Fitting a nanobody to the copper chaperone CopZ

A binder for this site on CopZ, a copper chaperone from Desulfuribacillus, has to deal with two kinds of chemistry side by side. One part of the surface is rich in carboxylates, which are costly to strip of water without offering polar partners. The other presents cysteines, a histidine, a methionine and glycine-containing loops, where a close fit is likely to matter. All structures and effects on binding described here were predicted, and none of these binders was made or tested.

Target sequence: MDTNTIKVEGMSCGHCKMSIESALTSLEGVNSAVVNLSNKTVEITFNKNVVNLDKIKEVVEDQGFDVYL

Starting nanobody: QVQLVESGGGLVQAGGSLRLSCAASGRSISTPNMGWFRQAQGKEREFVATISAKRGRAYYTNSVKGRFTISRDDATNTVYLQMNSLKPEDTAIYYCAALEVPKDYDTGEKSPSFYWGQGTQVTVSS

Predicted complex (target, then binder):
């Protein structure tokens, strides 16, 4: 399992947090996703053999937010 | 502003099926992502499913994967949630939700707006 923290702009509400966390944890290979609204970050623990950061970025961008790796 | 109107809730026996509908109308600055949340009595509102506007990709909470299907009909601007193999623990008020993340042209910052429907009750009896 790898753990990465990514910077995400545009998430300013609790339901934004819920949407991002739920979409990411719905992915095969993602163990956990924790949004920090104050820091504008998402900490993701994932199996790099199943999913990669490019896919994680794509999922977050699908929710309408900007990802900075 | 986006207005959301849900329909399709009701009473069904365990193992049964329901199809929820949510029609979106009104002016939008951007094309919203749409989805479903639910709230059981005494619990926090939880994510159920979303379908993205950009890629049309569906995302589901793990407890409904394989049983629920979200879809979008662009011709009617309507999002559906087909709920199969319903269980008593699926009992909740189901809310249609839309997320709009318009960019502020003055600052370049995105300002998300979450819109909710009034909710439709789904009751699954054992």
């Amino acid at each position: 399992m790898d753990t990465n923290t990514i910077k995400v702009e545009g998430m300013s509400c609790g339901h934004c947090k819920m949407s991002i966390e739920s979409a990411l944890t719905s992915l095969e290979g993602v163990n956990s996703a924790v949004v920090n609204l104050s820091n504008k970050t998402v900490e993701i623990t994932f199996n790099k053999n199943v999913v990669n950061l490019d896919k994680i970025k794509e999922v977050v961008e699908d929710q309408g937010f900007d990802v900075y790796l | 502003q986006v207005q959301l109107v849900e329909s399709g809730g009701g009473l069904v026996q365990a193992g049964g099926s329901l199809r929820l509908s949510c029609a979106a109308s009104g002016r939008s600055i951007s094309t919203p992502n749409m989805g479903w949340f639910r709230q059981a009595q005494g619990k926090e509102r939880e994510f159920v499913a979303t379908i993205s506007a950009k890629r049309g990709r569906a995302y589901y909470t793990n407890s409904v994967k394989g049983r629920f299907t979200i879809s979008r009909d662009d011709a009617t601007n309507t999002v559906y949630l087909q709920m199969n193999s319903l269980k008593p623990e699926d009992t909740a008020i189901y809310y249609c939700a839309a997320l709009e993340v318009p960019k502020d042209y003055d600052t370049g910052e995105k300002s998300p707006s979450f819109y909710w429907g009034q909710g439709t009750q789904v009751t699954v009896s054992s």

Residues are numbered sequentially along each chain, with no antibody numbering scheme, and every mutation was in the nanobody. At the start, its CDR2 faced the target helix carrying Glu58 and Asp62. CDR3 reached from the target's Gly64, Phe65 and Asp66 across to His15 and Cys16, while the framework residues Phe37 and Phe47 lay on the target's Met18 and Ser22. Each mutant was compared with the working design, meaning the best one up to that point.

The first mutant, Ser52→Ala in CDR2, ranked about level with the start. Serine had hydrogen-bonded to the target's Asp62, and alanine merely rested against it. The hydroxyl seemed dispensable, perhaps because the binder's Tyr59 also bonded to that carboxylate. Serine stayed.

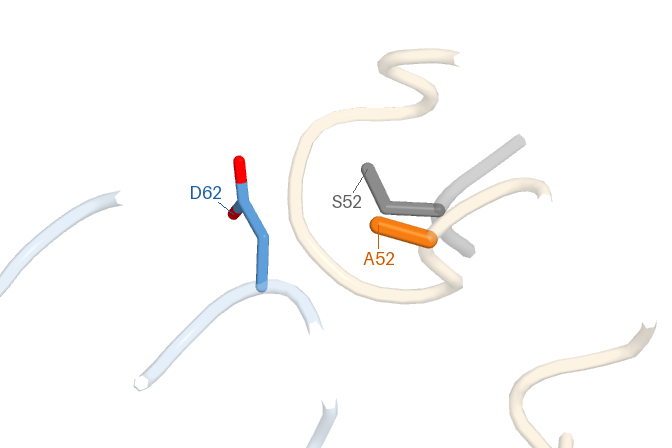
Ser52→Ala beside the target's Asp62, with the old side chain gray, the new one orange and target residues blue, as in all the close-ups. Here and below, any dashes link polar atoms that lie close in one sampled model; a bond that most other predictions lack is treated as absent in the text.

With Tyr59→Arg + Phe114→Lys, computed binding fell sharply, and no reliable pose emerged. Tyr59 of CDR2 had lain across the target's Ala23, Val59 and Asp62, and Phe114 of CDR3 against its His15. Putting charges in place of both rings probably cost too much packing, though their shares could not be separated.

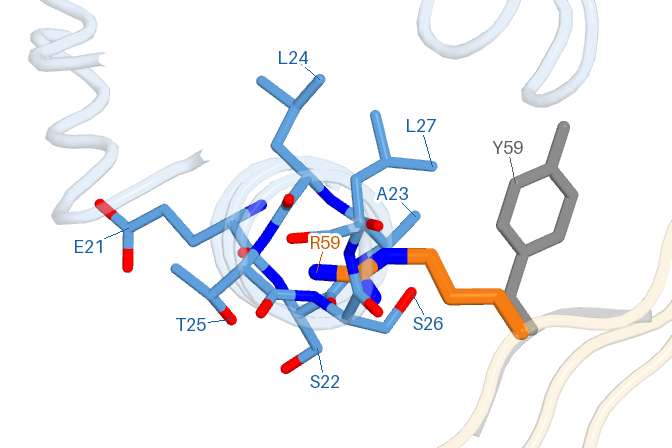
Tyr59→Arg, laid onto the earlier design's pose, near target residues Glu21 through Leu27.

Tyr59→Leu alone left the ranking essentially unchanged. Leucine kept the contact with the target's Ala23 but gave up Val59 and the hydrogen bond to Asp62, while the binder's Arg57 gained a salt bridge to Asp62. A hydrophobic side chain apparently sufficed with that compensation. It was not adopted.

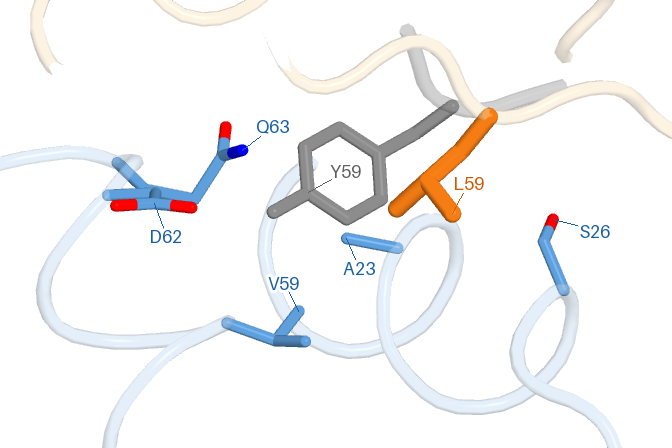
Tyr59→Leu among the target's Ala23, Ser26, Val59, Asp62 and Gln63.

Arg55→Lys + Tyr59→Leu ranked worse, and the complex could not be placed with confidence. Arg55 of CDR2 had lain along the target's Glu58 and Asp62, pairing with the glutamate. Since Leu59 alone had been tolerated, the loss pointed to the lysine or to the combination.

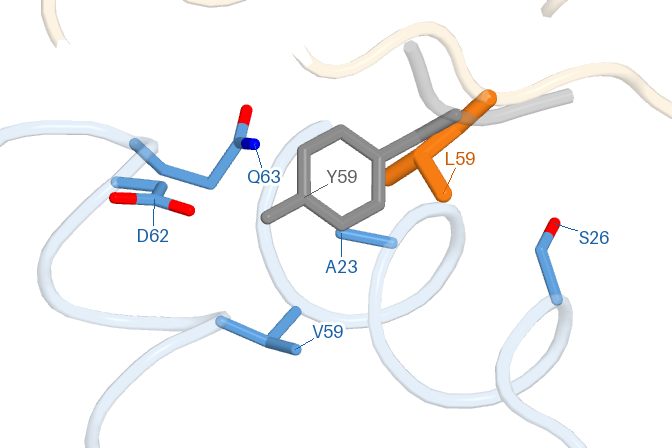
Tyr59→Leu from this double mutant, with the target's Ala23, Ser26, Val59, Asp62 and Gln63.

Computed binding went up greatly with Lys103→Arg + Phe114→Trp, both in CDR3. Lys103 had made no lasting contact, whereas arginine formed a salt bridge with the target's Glu9. Phenylalanine had touched only the target's His15, and the larger indole covered Cys13 and Cys16 as well. The binder's Phe37 and Phe47 also picked up target His15 and Ser19, respectively. Either mutation could have driven the gain, and the pair became the working design.

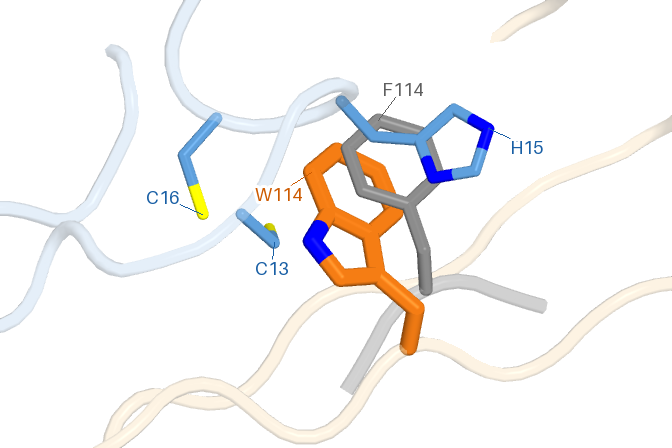
Phe114→Trp against the target's Cys13, His15 and Cys16.

Tyr105→Ser made no real difference to the ranking. Neither side chain at this CDR3 position held a steady contact with the target, so there was presumably little to lose. Tyrosine was retained.

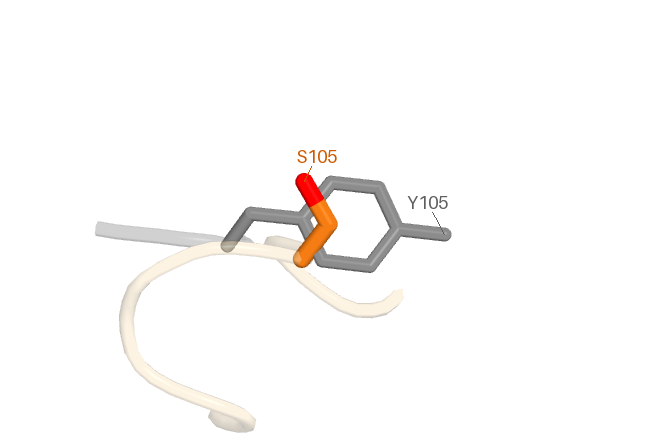
Tyr105→Ser, with no target residue near enough to be drawn.

After Arg55→Gly, computed binding stayed about where it was. In the working design, arginine had formed salt bridges with the target's Glu58, Glu61 and Asp62, all of which vanished, while the binder's Arg57 settled against Glu58 and Asp62. Such ion pairs may earn little once the cost of shedding water is paid, or the neighbor may have covered for them. Glycine was not carried forward.

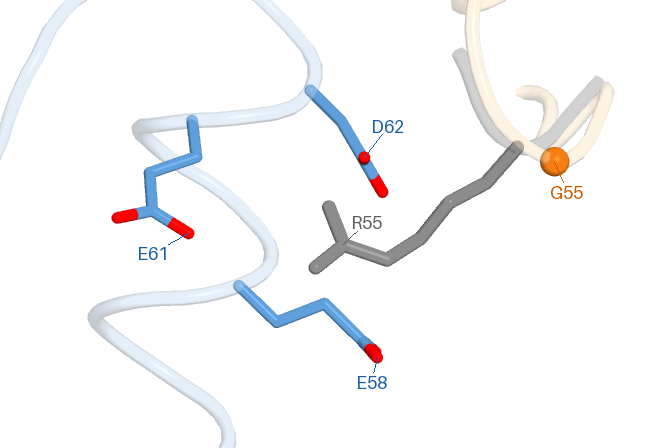
Arg55→Gly facing the target's Glu58, Glu61 and Asp62.

Tyr59→Ser ranked far worse and gave no dependable pose. Serine retained a hydroxyl but was too short to replace a ring spanning the target's Ala23, Val59 and Asp62. Set beside the leucine result, this suggested that the position needed nonpolar bulk.

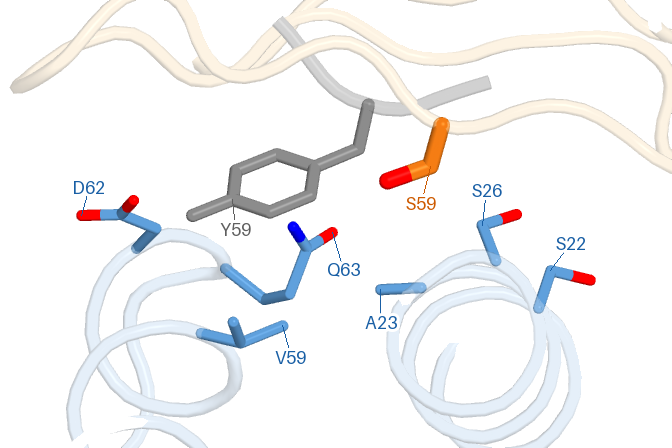
Tyr59→Ser near the target's Ser22, Ala23, Ser26, Val59, Asp62 and Gln63.

For Lys110→Gln + Trp114→Gln, computed binding went down. Lys110 of CDR3 had paired with the target's Asp66; glutamine lost that salt bridge and bonded to the backbone of Gly64. Gln114 lay on the target's His15 and bonded to its backbone, but no longer covered Cys13 or Cys16. The new hydrogen bonds evidently did not repay the combined loss of charge and surface.

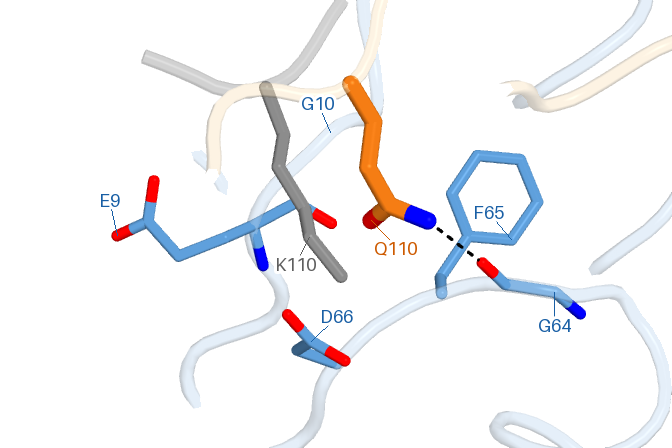
Lys110→Gln beside the target's Glu9, Gly10, Gly64, Phe65 and Asp66.

Arg57→Gly + Leu99→Phe ranked below the working design. Glycine removed an awkward approach to the target's positively charged Lys55, but also the salt bridges to Glu58 and Asp62. In CDR3, Phe99 touched the target's Phe65 just as leucine had, and the binder's Asn33 lost its bond to the backbone of Asp62. Either lost charge or added bulk could have been responsible.

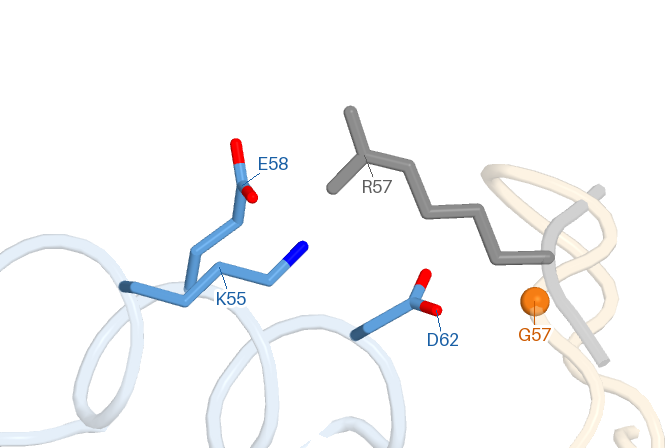
Arg57→Gly near the target's Lys55, Glu58 and Asp62.

Arg55→Leu + Arg103→Asn lowered computed binding. Leu55 gave up the salt bridges but still lay against the target's Glu58 and Asp62, with a backbone hydrogen bond to the latter. Asn103 lost the link to target Glu9, and the nearby binder residues Val101 and Lys110 shed some packing. Because position 55 had tolerated glycine, the loss of Arg103 was the likelier cause.

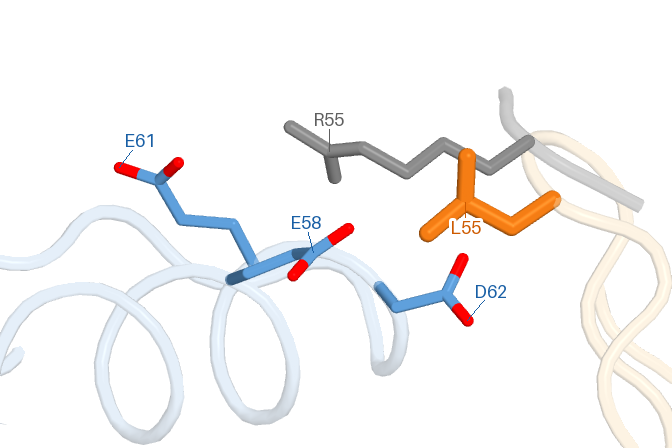
Arg55→Leu, from the mutant also carrying Asn103, with the target's Glu58, Glu61 and Asp62.

Pro32→Leu + Arg55→Leu ranked better and became the working design. Leu55 again lay along the target's Glu58 and Asp62, with the same backbone bond. Position 32, in CDR1, had no steady target contact before or after. Replacing proline might have eased the loop next to the binder's Asn33, but the contacts did not show which mutation helped.

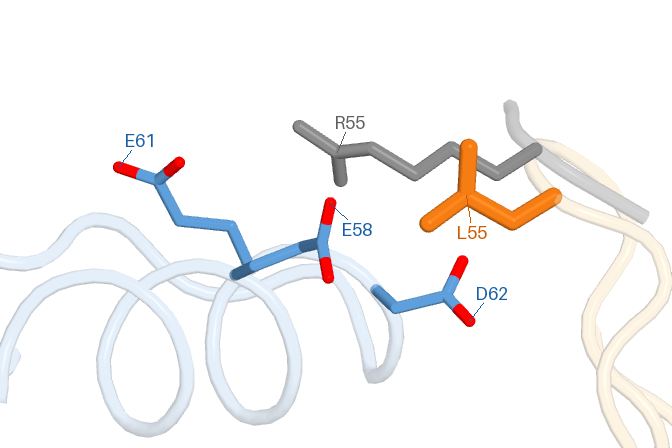
Arg55→Leu, from the mutant also carrying Leu32, with the target's Glu58, Glu61 and Asp62.

Computed binding dropped steeply with Tyr59→Phe + Trp114→Thr, and no convincing pose remained. Phenylalanine lacked the hydroxyl that had bonded to the target's Asp62, and threonine was far smaller than the indole spread over its Cys13, His15 and Cys16. The earlier tolerance of Leu59 cast more suspicion on threonine, although that result came from a different background.

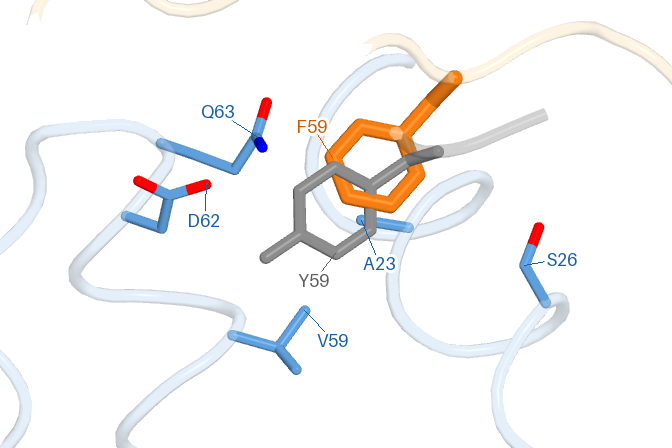
Tyr59→Phe among the target's Ala23, Ser26, Val59, Asp62 and Gln63.

Thr50→Met raised computed binding, and it was carried forward. Threonine at this CDR2 position had only grazed the target's Gln63, and methionine brushed both Gln63 and Ser19. The longer, flexible side chain may have filled spare room between the proteins, but such light contacts did not fully explain the gain.

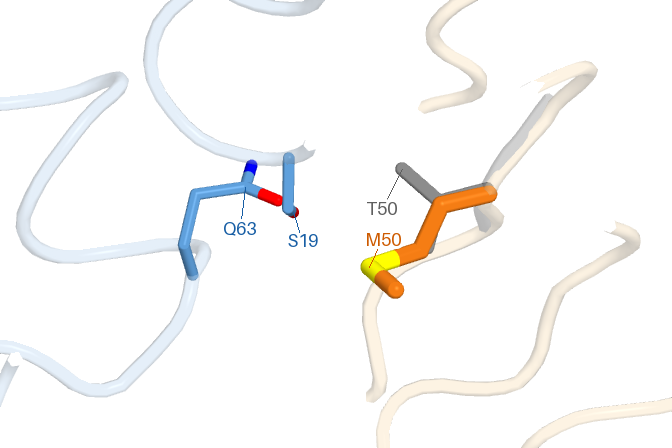
Thr50→Met with the target's Ser19 and Gln63.

Leu55→Trp + Val101→Leu ranked much worse. Trp55 kept the contact with the target's Asp62 but lost Glu58 and the backbone bond. Val101 of CDR3 had nestled against the target's Gly10, Gly64 and Phe65, whereas leucine reached only Gly64, and the binder's Lys110 lost its bond to that glycine. Both replacements were larger yet touched less, suggesting a poor fit at one or both sites.

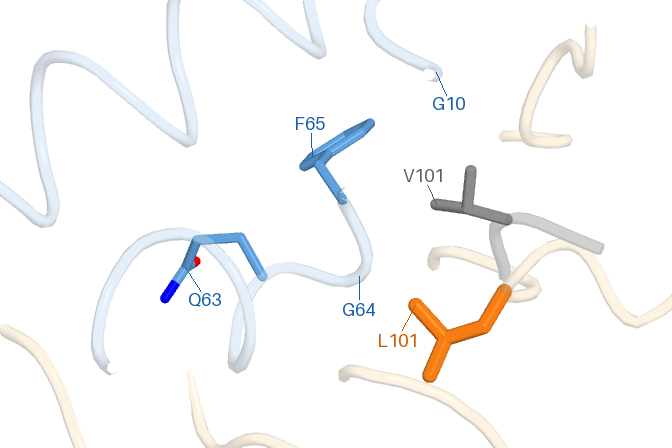
Val101→Leu beside the target's Gly10, Gln63, Gly64 and Phe65.

Asn33→Ala + Val101→Pro brought a large fall in computed binding. The amide of Asn33 had bonded to the backbone of the target's Asp62 and Gln63, which alanine could not do. Pro101 touched only target Gly64, and the binder's Arg103 lost its salt bridge, by then made with Asp66. Both CDR1 and CDR3 had loosened their hold.

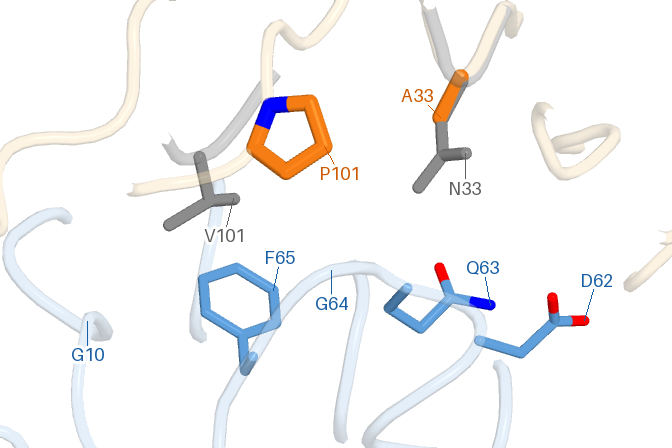
Val101→Pro + Asn33→Ala near the target's Gly10, Asp62, Gln63, Gly64 and Phe65.

On its own, Val101→Pro also ranked far worse. Contact with the target's Gly10 and Phe65 was again lost, although the binder's Pro102 moved onto Gly10. Binder residues Arg103 and Lys110 gave up interactions with target Asp66, suggesting that valine both fitted this spot and positioned the loop. Proline alone was enough for a large loss, so the cost of Ala33 remained unknown.

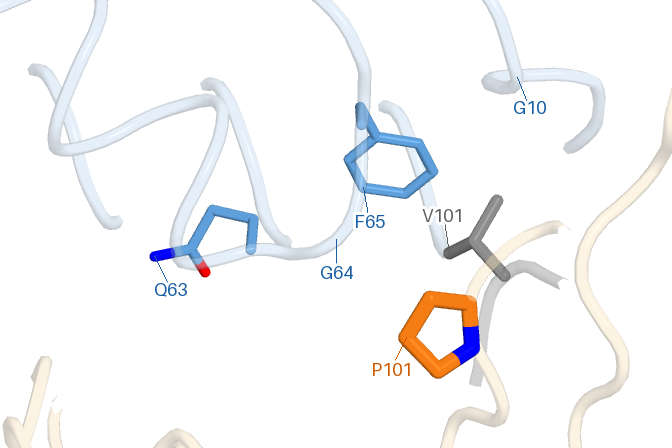
Val101→Pro alone, with the target's Gly10, Gln63, Gly64 and Phe65.

Tyr59→Lys sent computed binding far down, leaving no trustworthy pose. A positive charge might seem suited to the target's Asp62, but tyrosine had also covered Ala23, Val59 and Gln63. A flexible, charged chain was probably a poor substitute on this partly nonpolar patch.

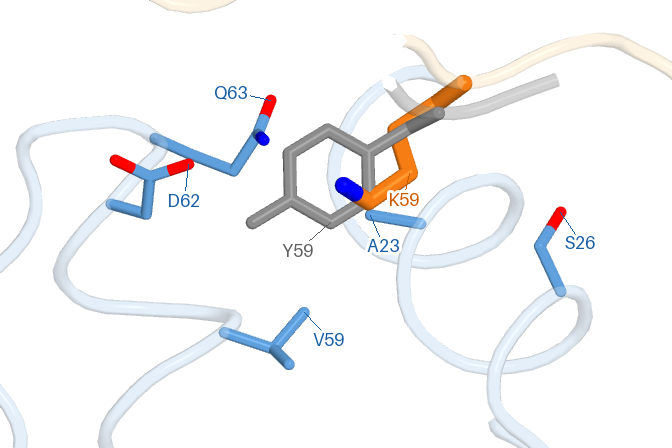
Tyr59→Lys among the target's Ala23, Ser26, Val59, Asp62 and Gln63.

Leu55→Tyr + Leu99→Met ranked far below the working design. Like tryptophan before it, Tyr55 kept the target's Asp62 but lost Glu58 and the backbone bond. Met99 pressed more closely on the target's Phe65, while the binder's Val101 lost both Phe65 and Gly10. Methionine may have crowded the valine, though the ring at 55 could also have been at fault.

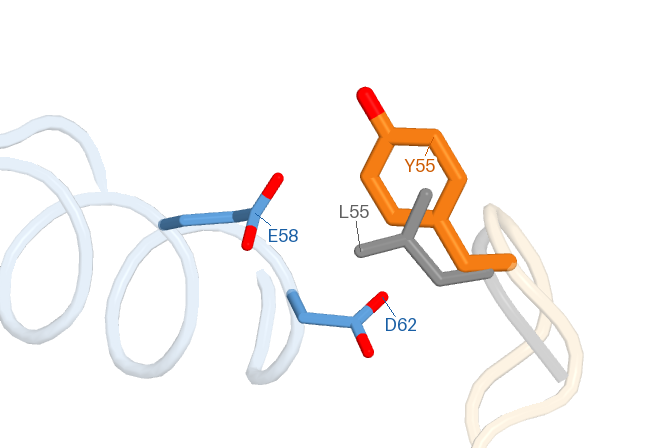
Leu55→Tyr beside the target's Glu58 and Asp62.

The best design overall carried Pro32→Leu + Thr50→Met + Arg55→Leu + Lys103→Arg + Phe114→Trp. It ranked far better than the start, and its interface was predicted with confidence.

Final nanobody: QVQLVESGGGLVQAGGSLRLSCAASGRSISTLNMGWFRQAQGKEREFVAMISAKLGRAYYTNSVKGRFTISRDDATNTVYLQMNSLKPEDTAIYYCAALEVPRDYDTGEKSPSWYWGQGTQVTVSS

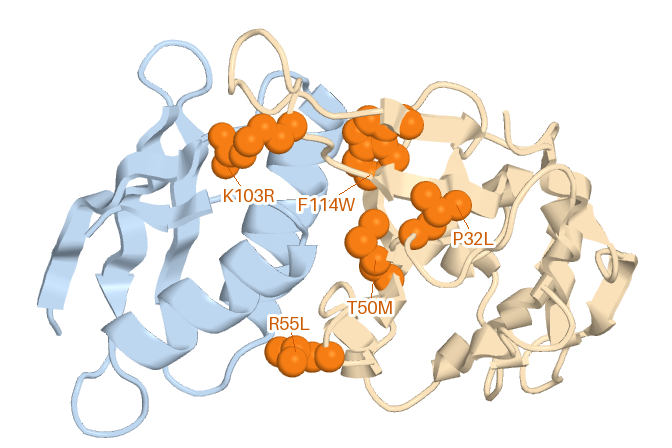
The final complex, with the target pale blue, the binder pale orange and side chains that differ from the start as orange spheres.

For this target, the predictions favored well-fitted hydrophobic side chains supported by polar contacts. The clearest evidence was for nonpolar bulk at binder position 59, where tyrosine covered the target's Ala23 and Val59 and bonded to Asp62, and for a compact valine at 101 against the target's Gly10, Gly64 and Phe65. The favored designs also had Trp114 over the target's Cys13, His15 and Cys16, and Arg103 and Lys110 near its Asp66, although those positions were only changed in pairs. Methionine was preferred to threonine at 50. The binder's Asn33 held the target backbone, Arg57 paired with target Glu58, and the framework aromatics Phe37, Phe47 and Trp116 lined the helix bearing His15. Position 55 needed no positive charge, despite facing acids, and leucine served there alongside Leu32.

The predictions argued against small polar or charged residues at 59 and against proline at 101. Less firmly, since the evidence came from double mutants, they disfavored shrinking 114, removing the positive charges at 57, 103 or 110, placing aromatic rings at 55, and replacing Leu99 or Val101 with longer side chains.